Interviewer: An isoleucine on a loop of the target, archaeal 50S ribosomal protein L30, touches all three CDRs of the starting nanobody.

The target is: MYAVIRIRGTVSVKPDTRKTLEYLNLRRANNLSIWPETNQFKKAIKKIEPMVTFGKIDEETLTKLIEKRGKMIEGKLDTKKIVAELKNGKSANEVGLVNCFTLSPPKKGFERKGVKKPYNLGGAYGDRKEKINELIMRMI

The starting nanobody is: QVQLVESGGGLVQAGGSLRLSCAASGFTIEYPDSAWYRQAPGKEREWVAAIYGYTGITKYADSVKGRFTISRDNAKNTVYLQMNSLKPEDTAVYYCYVADDDEYWGQGTQVTVSA

In silico complex, binder last:
Amino acid sequence: MYAVIRIRGTVSVKPDTRKTLEYLNLRRANNLSIWPETNQFKKAIKKIEPMVTFGKIDEETLTKLIEKRGKMIEGKLDTKKIVAELKNGKSANEVGLVNCFTLSPPKKGFERKGVKKPYNLGGAYGDRKEKINELIMRMI
Amino acid sequence: QVQLVESGGGLVQAGGSLRLSCAASGFTIEYPDSAWYRQAPGKEREWVAAIYGYTGITKYADSVKGRFTISRDNAKNTVYLQMNSLKPEDTAVYYCYVADDDEYWGQGTQVTVSA
Repeated sequence: MYAVIRIRGTVSVKPDTRKTLEYLNLRRANNLSIWPETNQFKKAIKKIEPMVTFGKIDEETLTKLIEKRGKMIEGKLDTKKIVAELKNGKSANEVGLVNCFTLSPPKKGFERKGVKKPYNLGGAYGDRKEKINELIMRMI
Repeated sequence: QVQLVESGGGLVQAGGSLRLSCAASGFTIEYPDSAWYRQAPGKEREWVAAIYGYTGITKYADSVKGRFTISRDNAKNTVYLQMNSLKPEDTAVYYCYVADDDEYWGQGTQVTVSA
């Protein structure tokens, strides 16, 4: 299960990049969505990598995210049940969870080199692996 | 600015049909999740149908399965609820709901089904 956070605005976004961001429910900065690790997801994330940061979300962070920001399109919000079903491989759609979480800007900001540099070079964008969990906790 | 405007409600006899529309502005309805809810007098608001984001998968409450169809027209930026074989129990205010980065509700449209 990957969490993807949009960290850059819409200025000068190419049409294909914008369409991919919308497909992944990342319409605005500080939106988060969750996705299974599929080949389709891997292809989509490469198209938008400079606009997002992402990594594998752990159970503790997923539970807190849903607890604080979860919205249901159908049914009742039951955080424990939803987390268990998502861990069993069900999608957000299958459990009636809205797959867009509106987050606050991160406490203490993003990485020092800013949102236009990759994470491995001291910036904010791209794959931050398990460090996505720390970032999410600063944004919920 | 996001706006949802419902239309198509009214008075209809049991067994009849209505089509509700929810016209959206300020965003594209193709990608966010959309739903219809309803609230009958003296009851809590209840979920009726949903159409999920890009996939277009639809789901329905048991009470409306086989009678109601949710759909969308991306060119018109509109979500629809086709209601067939209407029953007096379907009498309610029907609300359009869209969930993306925030939650948006329409003002509601009254549907009244007479015996």

How do they meet?

Designer: That residue is Ile73. The nanobody also contacts the target's neighboring Glu74, helical Glu22 and Tyr23, and loop residue Arg28. Numbering is sequential along each chain, without an antibody scheme. All structures and binding effects here are computed, not measured.

Interviewer: What does changing the binder's Asp100 to Thr in CDR3 do?

Designer: It is predicted to boost binding. Aspartate's backbone hydrogen-bonds to target Lys71, whereas threonine only grazes target Arg27 and Cys100, and binder Lys59 loses its packing against target Glu74. These contacts don't explain the gain. This variant becomes the reference, the best design so far, on which subsequent mutations are made.

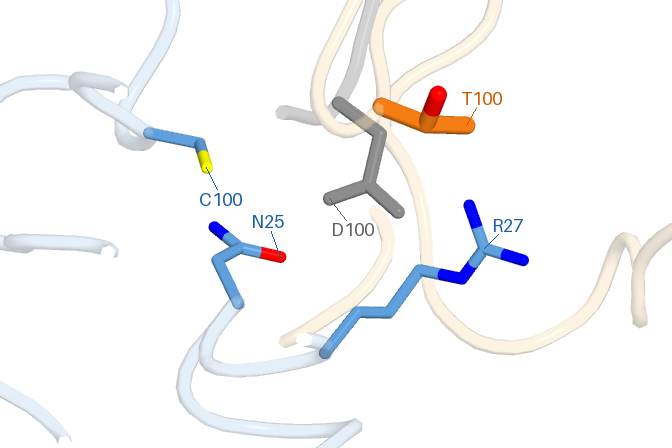
Binder Asp100 (gray) to Thr (orange), with target Asn25, Arg27 and Cys100 in blue. These views use one predicted model apiece and draw its polar contacts as dashes; some don't hold up in repeat predictions, and the text doesn't count them.

Interviewer: What about Thr55 to Asp with Ile57 to Leu, in CDR2?

Designer: The pair comes out level in the prediction, so neither is kept. Both threonine and aspartate hydrogen-bond to target Asn93. Leucine merely brushes that residue, where isoleucine has no steady contact.

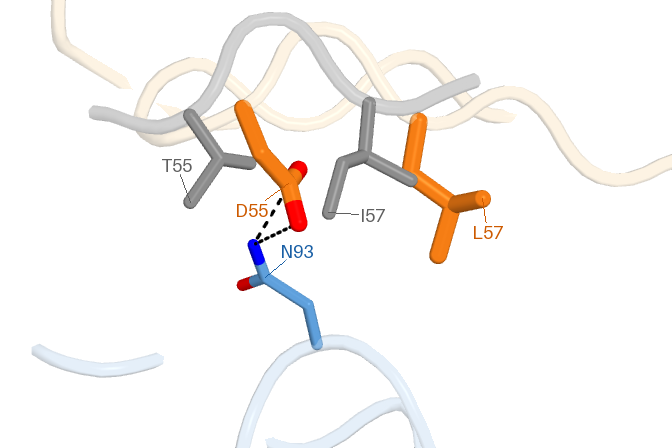
Thr55 to Asp and Ile57 to Leu, with target Asn93.

Interviewer: And Lys59 to Leu, also in CDR2?

Designer: It is computed to be strongly unfavorable and is dropped. Lysine forms a salt bridge with target Glu74, hydrogen-bonds to the backbone of target Asn93 and Glu94, and rests against Glu94. Leucine offers neither charge nor side-chain hydrogen bonds, a likely cause, though the variant has no reliable structure to inspect.

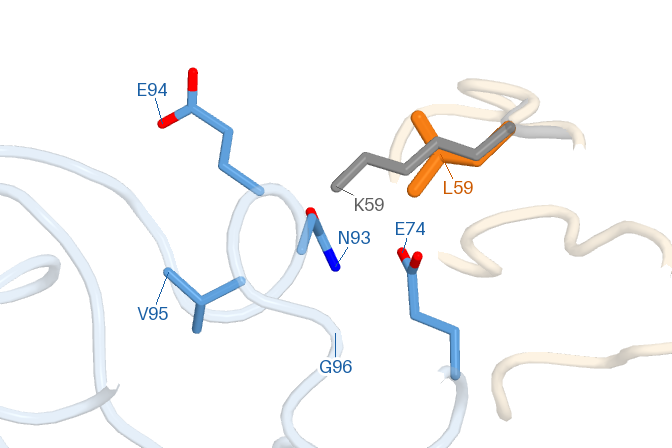
Lys59 to Leu, overlaid on the reference pose, with target Glu74, Asn93 and Glu94.

Interviewer: How do Thr28 to Ser and Asp33 to Ser fare together in CDR1?

Designer: They are about equal to the reference by the score, and it stays. Ser28 gains a faint contact with target Glu22, and Ser33 lies against target Ile73 as aspartate does, suggesting that this contact needs no charge. Binder Ala35 loses its packing on Ile73, and binder Lys59 its bond to target Asn93, at no apparent net cost.

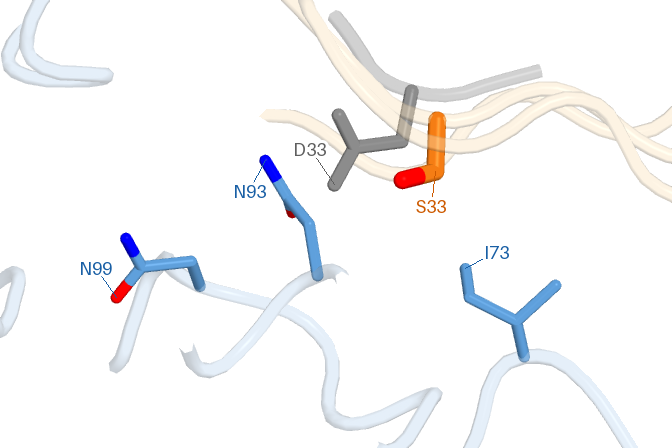
Asp33 to Ser, with target Ile73, Asn93 and Asn99.

Interviewer: What about Tyr31 to Phe in the same loop?

Designer: It is computed to be neutral and isn't kept. Either ring sits against Lys19, Glu22 and Tyr23 on the target helix, so the hydroxyl seems dispensable.

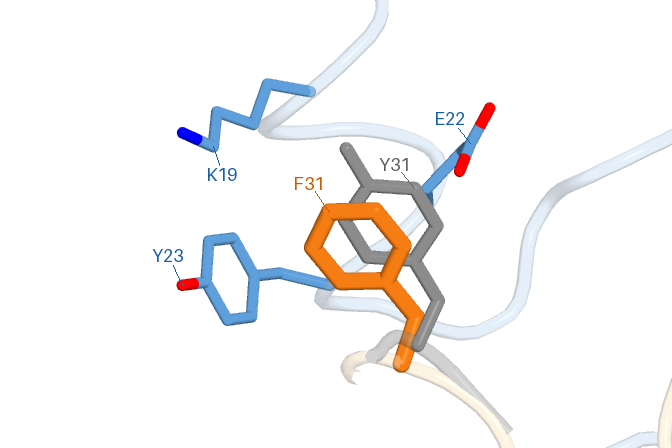
Tyr31 to Phe, with target Lys19, Glu22 and Tyr23.

Interviewer: And Tyr54 to Ser in CDR2?

Designer: It outperforms in silico and becomes the reference. Tyrosine leans on target Tyr23, Trp35 and Gln40, while serine scarcely reaches Tyr23. Elsewhere, binder Thr28 gains a hydrogen bond to target Glu22, and binder Tyr52 settles against target Gly96, although Ala35 and Lys59 of the binder lose contacts. Removing the bulky ring may let the nanobody seat differently.

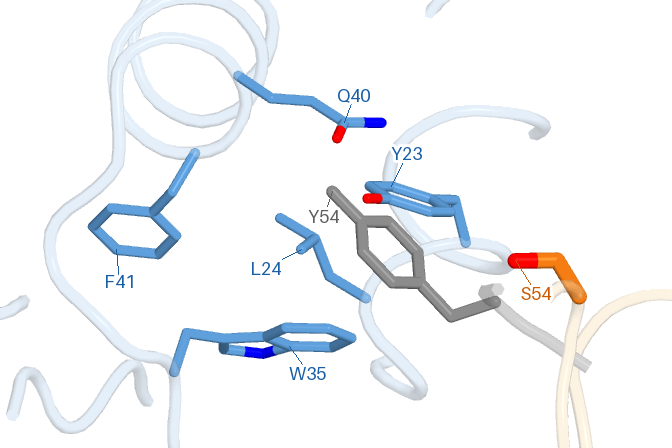
Tyr54 to Ser, with target Tyr23, Trp35 and Gln40.

Interviewer: What happens with Asp102 to Arg in CDR3?

Designer: Predicted binding is essentially unchanged, so the reference stands. Aspartate only skims target Lys71, and arginine lies near the like charge of target Arg28. This position seems to tolerate either charge.

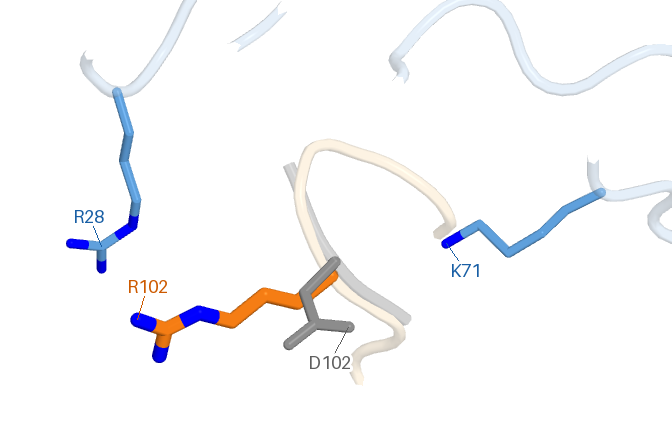
Asp102 to Arg, with target Arg28 and Lys71.

Interviewer: And Pro32 to Met in CDR1?

Designer: It comes out behind in the prediction and is discarded. Proline lightly touches target Asn25, whereas methionine presses against target Arg27. New hydrogen bonds appear elsewhere, but Arg27 loses its hydrogen bond with the backbone of binder Gly26 and its salt bridge with binder Asp101. Binder Thr28 also releases target Glu22. The longer side chain may disturb this polar network.

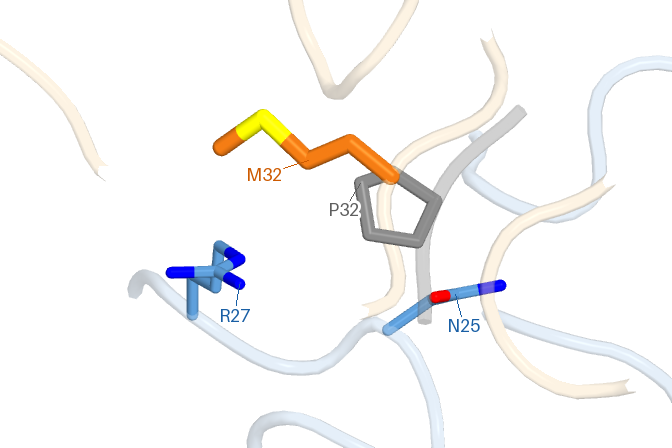
Pro32 to Met, with target Asn25 and Arg27.

Interviewer: What about Tyr52 to Thr with Thr55 to Asp, in CDR2?

Designer: The pair is superior by the score, and both carry forward. Tyrosine covers target Ile73 and Gly96, while Thr52 nestles against target Asn93 and hydrogen-bonds to its backbone. Position 55 goes from no steady contact to grazing Asn93. Binder Ala35 and Ala50 now meet Ile73, perhaps because the missing ring leaves room for closer hydrophobic packing. Neither mutation appears alone, so the credit belongs to the pair.

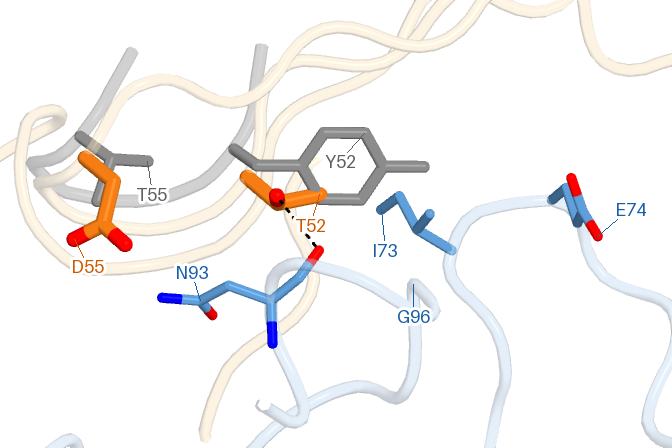
Tyr52 to Thr and Thr55 to Asp, with target Ile73, Asn93 and Gly96.

Interviewer: How does Asp101 to Ser in CDR3 fare?

Designer: It is predicted to diminish binding, so aspartate stays. Aspartate forms salt bridges with target Arg27 and Arg28. Serine keeps the backbone bond to target Thr102 and adds a hydrogen bond to target Asn31, but has no charge. Binder Asp102 takes up Arg28, apparently without compensating fully, and binder Glu103 loses its packing on target Lys71.

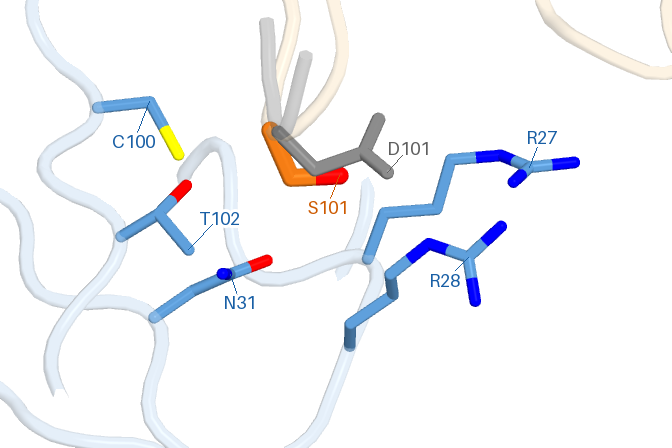
Asp101 to Ser, with target Arg27, Arg28, Asn31 and Thr102.

Interviewer: And Thr52 to Asp in CDR2?

Designer: It underperforms badly in silico and is dropped. Threonine fits against target Asn93 and bonds to its backbone, while the variant cannot be placed with confidence. A carboxylate may be poorly suited beside backbone oxygens and the target's acidic Glu94, but that is inference.

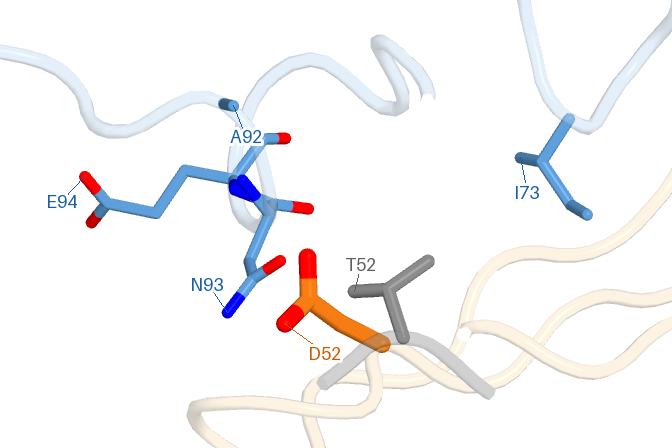
Thr52 to Asp, overlaid on the reference pose, with target Ile73, Asn93 and Glu94.

Interviewer: What does Pro32 to Phe do in CDR1?

Designer: It is inferior by the score, and proline stays. The ring spreads over target Glu22, Asn25 and Arg27, where proline just brushes Asn25, and backbone hydrogen bonds appear elsewhere. Those added contacts don't explain the decline. Taken with methionine, it suggests that proline's compactness or rigidity suits this loop.

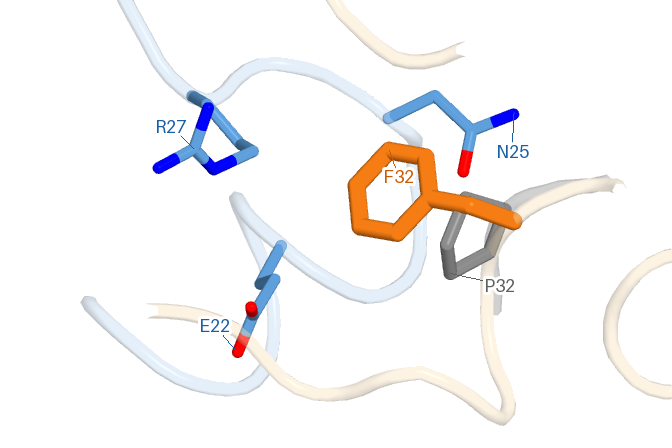
Pro32 to Phe, with target Glu22, Asn25 and Arg27.

Interviewer: And Phe27 to Leu, in that same binder loop?

Designer: It comes out ahead in the prediction and becomes the reference. Both side chains make only glancing contact with target Arg27. Over in CDR3, the backbone of Thr100 gains a hydrogen bond to target Lys71, which may reflect a subtle shift, but the local contacts offer no explanation.

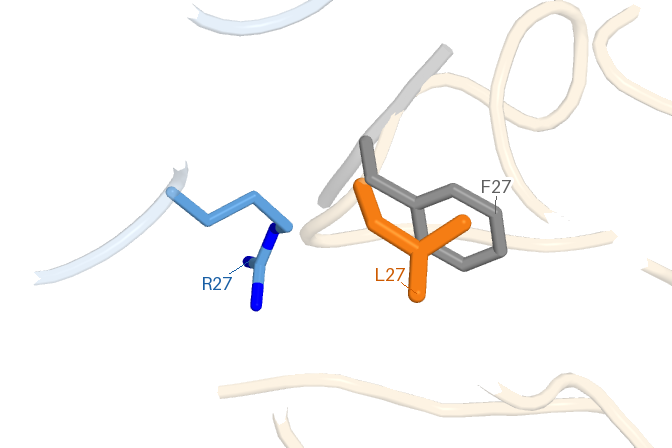
Binder Phe27 to Leu, with target Arg27.

Interviewer: What about Leu27 to Asp?

Designer: It is predicted to diminish binding sharply, so leucine stays. Despite its complementary charge, aspartate hardly engages target Arg27 or Arg28. Binder Gly26, Thr28 and Thr52 lose their hydrogen bonds, and binder Glu30 approaches the like charge of target Glu22. That rearrangement seems to outweigh a regained salt bridge between binder Lys59 and target Glu74.

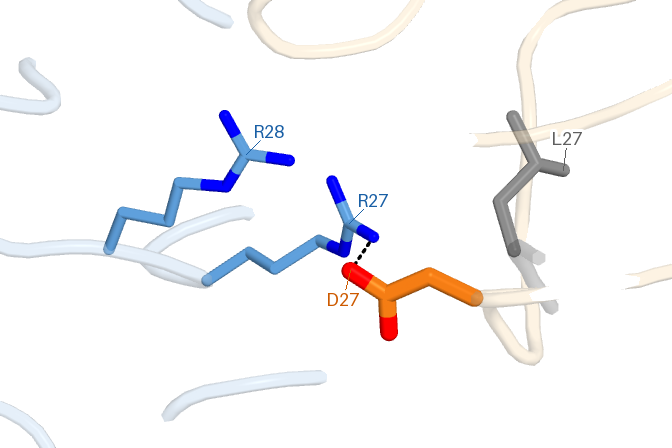
Leu27 to Asp, with the earlier binder overlaid on the new pose, beside target Arg27 and Arg28.

Interviewer: And Tyr31 to Asn in CDR1?

Designer: It is computed to be unfavorable and isn't kept. Asparagine still lies against target Glu22 and Tyr23, and adds a hydrogen bond to Glu22's backbone. However, binder Thr28 loses its bond to Glu22, and binder Asp101 its packing on target Arg28. Since phenylalanine is tolerated, a broad aromatic face probably suits this helix better.

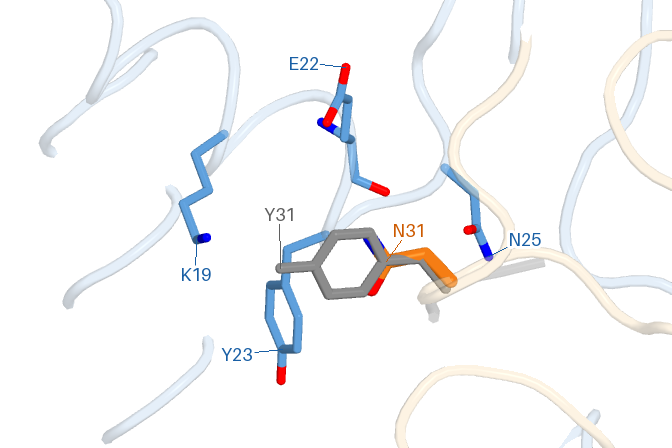
Tyr31 to Asn, with target Lys19, Glu22, Tyr23 and Asn25.

Interviewer: Which design is best overall?

Designer: The one combining Phe27 to Leu, Tyr52 to Thr, Tyr54 to Ser, Thr55 to Asp and Asp100 to Thr. It far outperforms the start in silico, with a confidently predicted interface.

Its sequence is: QVQLVESGGGLVQAGGSLRLSCAASGLTIEYPDSAWYRQAPGKEREWVAAITGSDGITKYADSVKGRFTISRDNAKNTVYLQMNSLKPEDTAVYYCYVATDDEYWGQGTQVTVSA

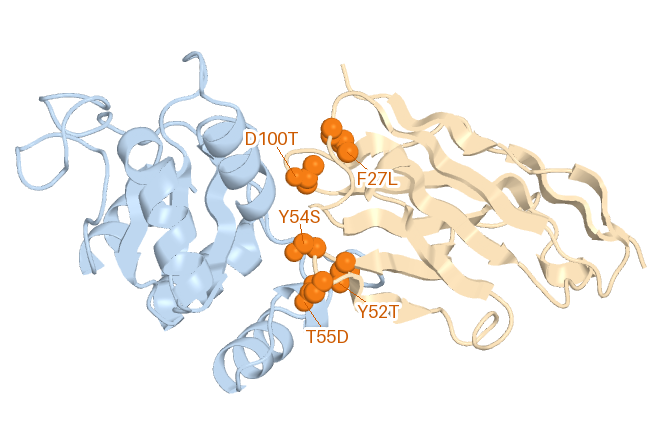
The final complex, with the target pale blue, the binder pale orange and side chains differing from the start as orange spheres.

Interviewer: So what does this target want from a binder?

Designer: The predictions favor enclosing target Ile73 with binder Asp33, Ala35, Ala50 and Tyr97, while framework Tyr37 bonds to its backbone. Around that center, they favor an aromatic ring at binder position 31 against the helix, an acid at 101 for target Arg27 and Arg28, and lysine at 59 near target Glu74 and Glu94. Small, neutral threonine at 52, introduced alongside Asp55, appears to suit target Asn93.

At the binder's lighter contacts, the predictions prefer Leu27, Pro32, Ser54 and Thr100. They argue against aspartate at 27 or 52, removing the charge at 59 or 101, and bulky replacements at 32, even ones that touch more of the target.